The starting design is a 125-residue nanobody directed at the UPF0235 protein KDK74_05485 from Opitutaceae, and it meets its target through all three CDR loops.

Target: MNSCLITIKAVPNAARSEIIGWMGDVLKVRLKAPPVDGKANAELCRFLAATLGLPKSAVTLATGGSSREKRVRIEDLTLDEVHRQITRP

Starting design: QVQLQESGGGLVQPGGSLRLSCAASGFTDSIRIMGWFRQAPGKEREFVAASFRLISRTNYADSVKGRFTISTDNAKNTVYLQMNSLNSGDTAVYYCAAKRPGRGGIYWEEGYDYWGQGTQVTVSS

Predicted complex (target, then binder):
Amino acid sequence: MNSCLITIKAVPNAARSEIIGWMGDVLKVRLKAPPVDGKANAELCRFLAATLGLPKSAVTLATGGSSREKRVRIEDLTLDEVHRQITRP
Amino acid sequence: QVQLQESGGGLVQPGGSLRLSCAASGFTDSIRIMGWFRQAPGKEREFVAASFRLISRTNYADSVKGRFTISTDNAKNTVYLQMNSLNSGDTAVYYCAAKRPGRGGIYWEEGYDYWGQGTQVTVSS
Repeated sequence: MNSCLITIKAVPNAARSEIIGWMGDVLKVRLKAPPVDGKANAELCRFLAATLGLPKSAVTLATGGSSREKRVRIEDLTLDEVHRQITRP
Repeated sequence: QVQLQESGGGLVQPGGSLRLSCAASGFTDSIRIMGWFRQAPGKEREFVAASFRLISRTNYADSVKGRFTISTDNAKNTVYLQMNSLNSGDTAVYYCAAKRPGRGGIYWEEGYDYWGQGTQVTVSS
């Protein structure tokens, strides 16, 4: 079973959800969602799943529900595979 | 700059099969995903299938699962869509699309950077 944990720095209230890039091992992500009532957390997981072509259940919040810095568990992909898909050449 | 060229469309009877091809040319090294969308008259362009170039992953719209198969020949920068068990609901213009890394999801047209001109598939009795 391949899975990985990714540390995310989330920026809510963006005009669109998008990956900004890596800051070391931390992935900076803008989210089209307010930072209330778990909306940003739900959008983060939805957006990453859609970006990686994974079902919604394959991307879950591991820690940091009320924090801008979060840990997200991604099923079915290794960390290297995630990097290859989202890191710009 | 990437150019996409679809081929393989045509007229087919219900229950029949077609195989679409899409060849990519130009600066293709940054492409991470190639896929297919379709648009029936009077409807919005909808996701059909996507194939990831650097990992072994494919995705399908629910309406085509089990009938359509996407595949790739990376040496030729070509993606294929094998369409089996076609029905009238599959009649549409099929568009090839290509996506660079990191931006947007795979299921919506605004997530894709390059588009072909489309190829017509018509399923008629």

Numbering is sequential along each chain, not by an antibody scheme. All structures and binding effects here are computed rather than measured, and may be mistaken. CDR1 reaches the target's helical Arg84, while CDR2 covers the target's Gly53 and the neighbouring helix face at Glu81 and Gln85. CDR3 spans the target's Glu18, Ala50 and Ile86 to Arg88.

The first mutant has glutamine in place of Trp108, a CDR3 residue resting against the target's Ala50. The model predicts tighter binding, and this becomes the best design so far. Gln108 makes no lasting target contact, so the contacts do not explain the gain, though the large ring appears dispensable.

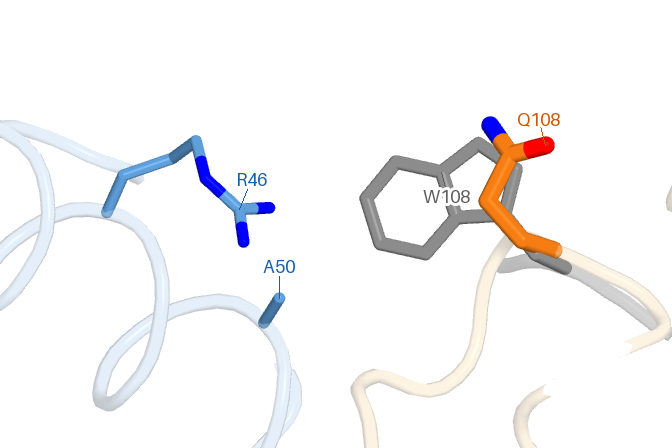
Glutamine in place of Trp108 near target Arg46 and Ala50, with the old side chain gray, the new one orange and target residues blue. Only one of the repeated predictions is pictured each time, with dashes for its possible hydrogen bonds; the text goes by what most predictions agree on, which may be fewer bonds.

The next mutant puts methionine in place of Gly102 in CDR3, whose backbone hydrogen-bonds to that of the target's strand residue Ile19. Modelling suggests a loss of affinity, and glycine stays. The mutant has no reliable placement on the target; a side chain may disturb the loop shape that glycine allows.

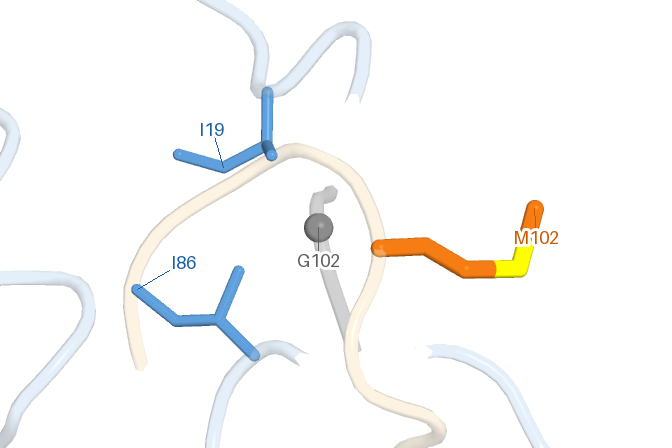
Methionine in place of Gly102, with target Ile19 and Ile86.

In CDR1, Arg32 hydrogen-bonds to the target's Arg84 backbone and both bonds with and leans on its Gln85. With threonine in place of Arg32, the binder is expected to bind less strongly, so arginine remains. Thr32 only grazes those residues, probably being too short, and the binder's Ser30 loses contact with the target's Pro89.

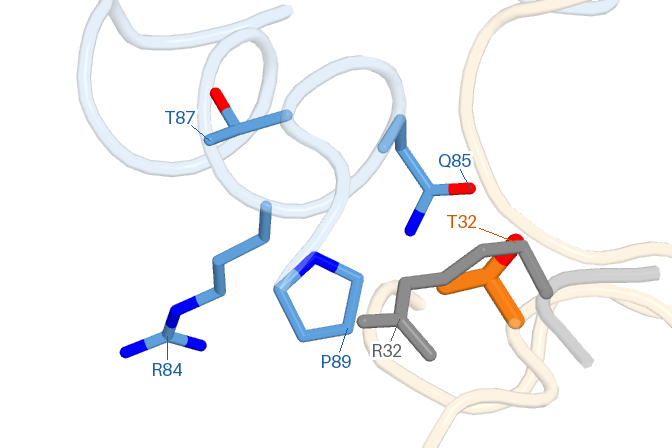
Threonine in place of Arg32, with target Arg84, Gln85, Thr87 and Pro89.

Leucine in place of Arg32 is then combined with aspartate in place of the binder's Leu54, a CDR2 residue that lies against the target's Arg84 and hydrogen-bonds to it through its backbone. Predicted affinity turns out far lower, and neither mutation is kept. No dependable pose emerges. Leucine cannot make arginine's side-chain hydrogen bonds and aspartate removes a nonpolar surface, but their effects cannot be separated.

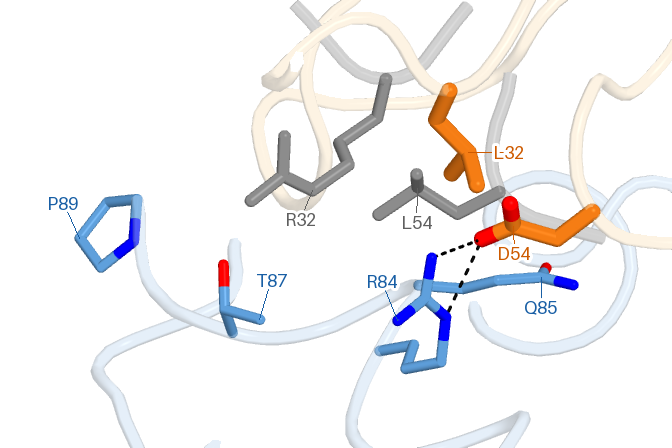
Leucine in place of Arg32 and aspartate in place of Leu54, with target Arg84, Gln85, Thr87 and Pro89.

Another mutant has leucine in place of Phe52 and serine in place of Arg57, both in CDR2. Phe52 sits against the target's Leu52, Gly53 and Gln85, and Arg57 against its Gly53 and Leu54. By the model's reckoning, this is a far weaker binder than the best design so far, and it is dropped. Its placement is uncertain; the two smaller side chains may leave this patch poorly covered.

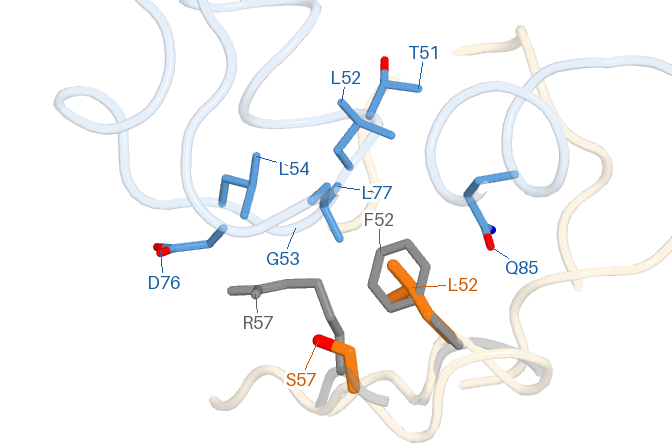
Leucine in place of Phe52 and serine in place of Arg57, laid onto the earlier design's pose near target Leu52, Gly53, Leu54 and Gln85.

Arginine in place of Phe52 comes with glutamine in place of Arg103, a CDR3 residue that at this stage only brushes the target's Phe47, Thr51 and Arg88. The prediction is much looser binding, and both are discarded. The model cannot settle on a pose. A charge where the ring sat is a plausible cause, although this mutant does not isolate it.

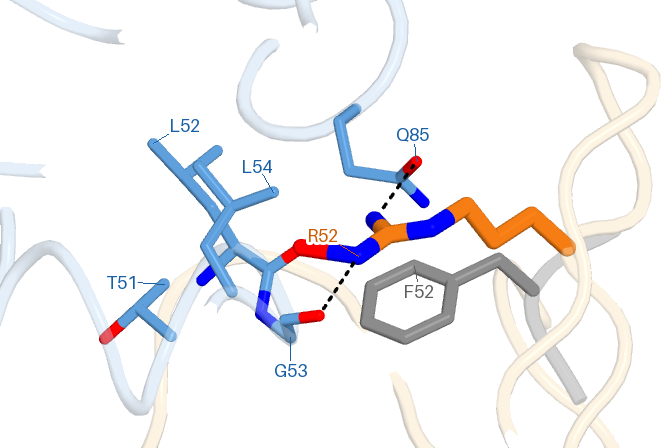
Arginine in place of Phe52, with target Thr51, Leu52, Gly53, Leu54 and Gln85.

Valine in place of the binder's Leu54 alters the CDR2 contact with the target's Arg84. Modelling suggests a gain in affinity, and the mutation is carried forward. Val54 touches the target's Arg84 and Gln85, though the backbone hydrogen bond is not seen here, and the binder's Phe52 now also reaches the target's Thr51. The shorter branched side chain may let CDR2 sit more snugly.

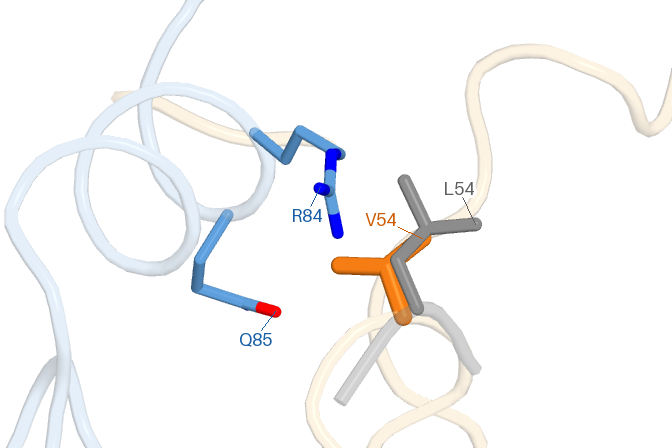
Valine in place of Leu54, with target Arg84 and Gln85.

Gly105 in CDR3 lightly touches the target helix at Phe47, Ala50 and Thr51. With alanine in place of Gly105, the binder is expected to bind far less strongly, so glycine is retained. No trustworthy pose results. There may be no room for even a methyl group, or the loop may need backbone angles that favor glycine.

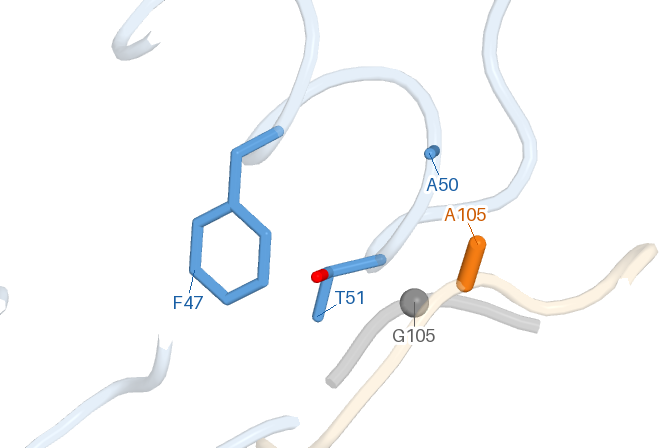
Alanine in place of Gly105, with target Phe47, Ala50 and Thr51.

Methionine in place of Gly102, the backbone partner of the target's Ile19, is now tested in the design carrying Val54. Computed affinity turns out far lower, and the mutant is set aside. Met102 keeps the backbone bond and touches the target's Pro89, but the binder's Ser30 loses Pro89 and its Phe52 loses the target's Thr51. The added bulk seems to shift contacts elsewhere.

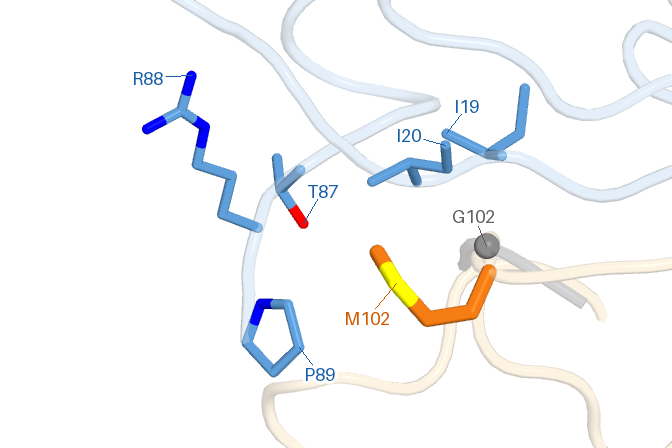
Methionine in place of Gly102, with target Ile19, Ile20, Arg88 and Pro89.

Histidine in place of Phe52 changes the ring that contacts the target's Thr51, Leu52, Gly53 and Gln85. The model rates this a far weaker binder, and phenylalanine stays. The mutant cannot be placed with confidence. This single mutation suggests that the site needs a large nonpolar ring, which also fits the mutants containing leucine or arginine here.

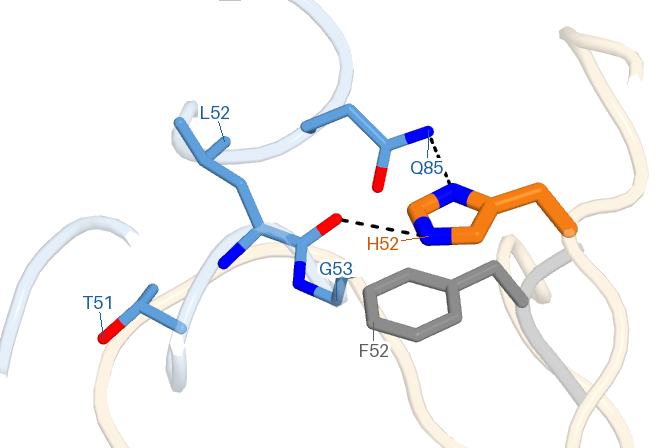
Histidine in place of Phe52, with target Thr51, Leu52, Gly53 and Gln85.

The next mutant has valine in place of Arg103. That arginine formed a salt bridge with the target's Glu18 at the start, but now lies near the like charge of its Arg16. Tighter binding is predicted, and valine is adopted. Val103 rests against the target's Arg16 and Glu18, while the binder's Pro101 loses the target's Thr87. Replacing charge repulsion with nonpolar contact probably outweighs that loss.

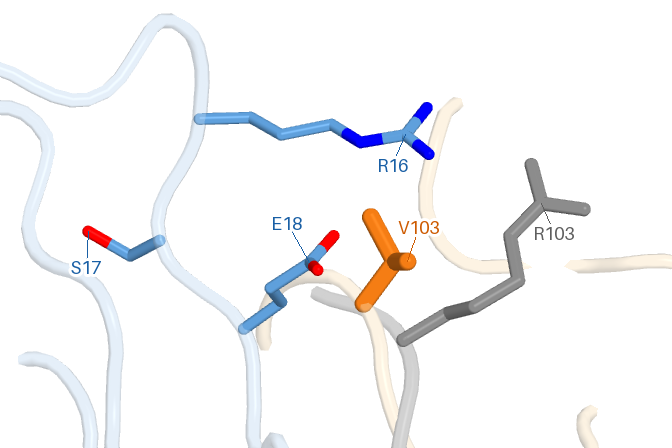
Valine in place of Arg103, with target Arg16, Ser17 and Glu18.

Two CDR3 mutations follow together: glutamate in place of Gly104, which shares a backbone hydrogen bond with the target's Ser17, and tyrosine in place of Glu109, which has no stable target contact. Modelling suggests a gain in affinity, and both are kept. Glu104 preserves that bond, adds another to the Ser17 backbone, lies against the target's Arg16 and forms salt bridges with its Lys32 and Arg46, despite its nearby Glu43. Tyr109 makes no persistent contact. An acid suits this basic patch, but neither mutation is tested alone.

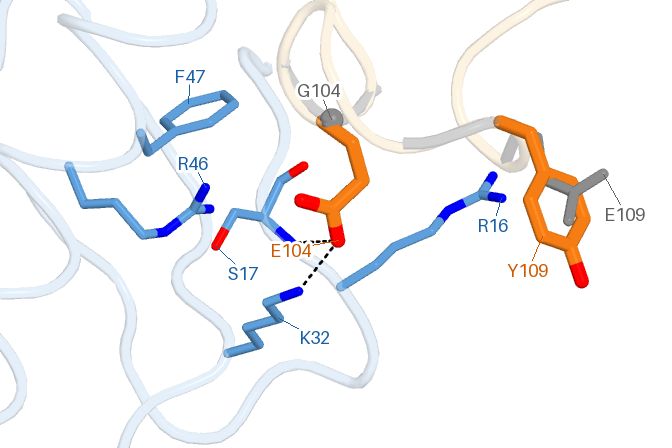
Glutamate in place of Gly104 and tyrosine in place of Glu109, with target Arg16, Ser17, Lys32, Arg46 and Phe47.

In this altered CDR3, Gly102 still pairs with the target's Ile19. With methionine in place of Gly102, the binder is expected to bind far less strongly, and glycine again stays. Met102 keeps the backbone bond and leans on Ile19, but the binder's Pro101 loses the target's Arg88. In each background, methionine appears to disrupt more than it adds.

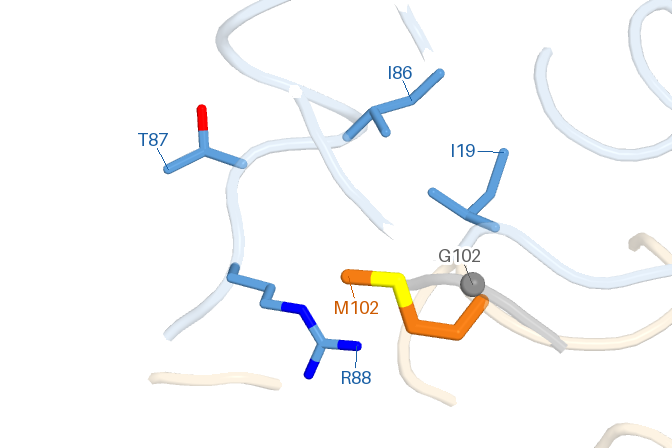
Methionine in place of Gly102, with target Ile19, Ile86, Thr87 and Arg88.

Leucine in place of Pro101 changes the CDR3 residue lying against the target's Ile86 and Arg88. Predicted affinity turns out lower, so proline remains. Leu101 holds only Ile86. The binder's Arg32 switches its hydrogen bond from the target's Arg84 to Thr87, and the binder's Ser30 and Val54 lose the target's Pro89 and Gln85, respectively. Proline's rigidity may help keep the loops aligned.

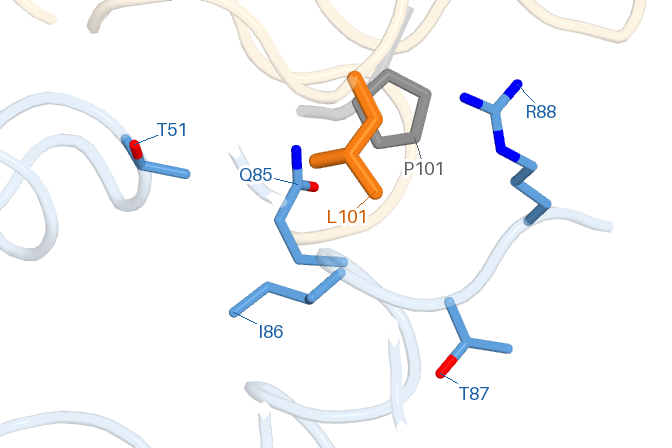
Leucine in place of Pro101, with target Gln85, Ile86, Thr87 and Arg88.

Tyrosine in place of Asn59 is paired with glutamate in place of Gly105. Asn59 in CDR2 touches the target's Gly53 and hydrogen-bonds to its backbone, while Gly105 skims the helix around the target's Ala50. By the model's reckoning, this is a far weaker binder, and it is dropped. No reliable pose is found. Given the alanine result, losing Gly105 could be enough, leaving the effect of Tyr59 unknown.

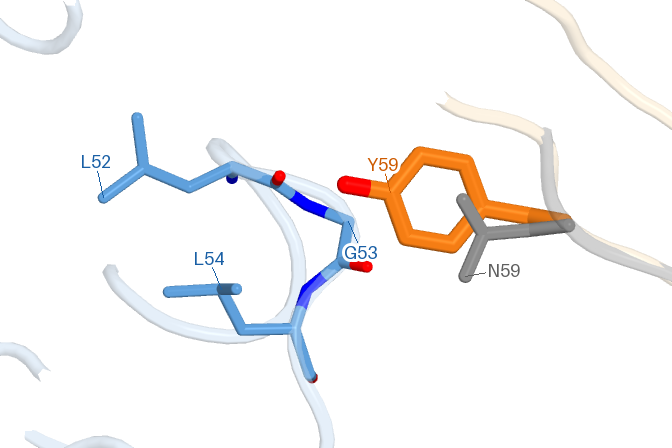
Tyrosine in place of Asn59, laid onto the earlier design's pose near target Leu52, Gly53 and Leu54.

Valine in place of Ile33 trims a CDR1 residue in marginal contact with the target's Thr51 and Gln85. The model predicts tighter binding, and the mutation is kept. Val33 only grazes Gln85, so the contacts offer no clear explanation.

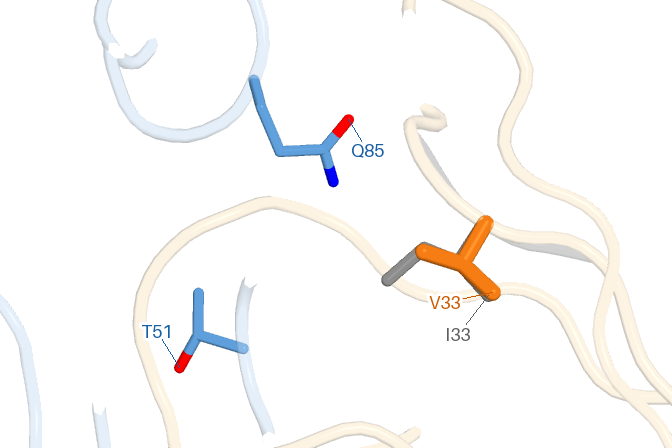
Valine in place of Ile33, with target Thr51 and Gln85.

This last mutant is the best overall, carrying Val33, Val54, Val103, Glu104, Gln108 and Tyr109. It is predicted to bind far better than the starting design, with a confidently modelled interface.

Final design: QVQLQESGGGLVQPGGSLRLSCAASGFTDSIRVMGWFRQAPGKEREFVAASFRVISRTNYADSVKGRFTISTDNAKNTVYLQMNSLNSGDTAVYYCAAKRPGVEGIYQYEGYDYWGQGTQVTVSS

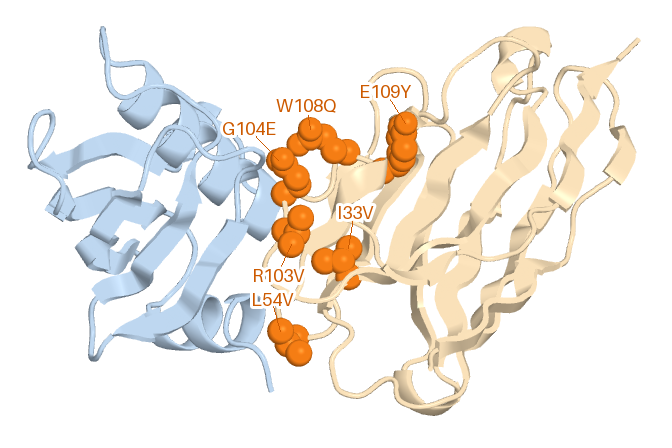
The final complex, with the target pale blue, the binder pale orange and side chains that differ from the start as orange spheres.

Against this target, the predictions favor a large nonpolar ring at binder position 52, covering the target's Thr51 to Gly53 and Gln85. Beside the target's Arg84 and Gln85, they favor a long hydrogen-bond donor at binder position 32 and a compact nonpolar residue at 54. The binder's Arg57 and Asn59 bond to the target's Gly53 backbone, though neither is tested alone.

In CDR3, the predictions favor proline at 101, glycine at 102 and 105, and a small nonpolar residue at 103, with the loop's backbone bonding to the target's Ser17, Ile19 and Ala50. An acid at 104 probably suits the target's Lys32 and Arg46, and position 108 needs no aromatic ring. They disfavor adding side chains at Gly102 or Gly105, shortening Arg32, making Phe52 smaller or more polar, and placing positive charge beside the target's Arg16.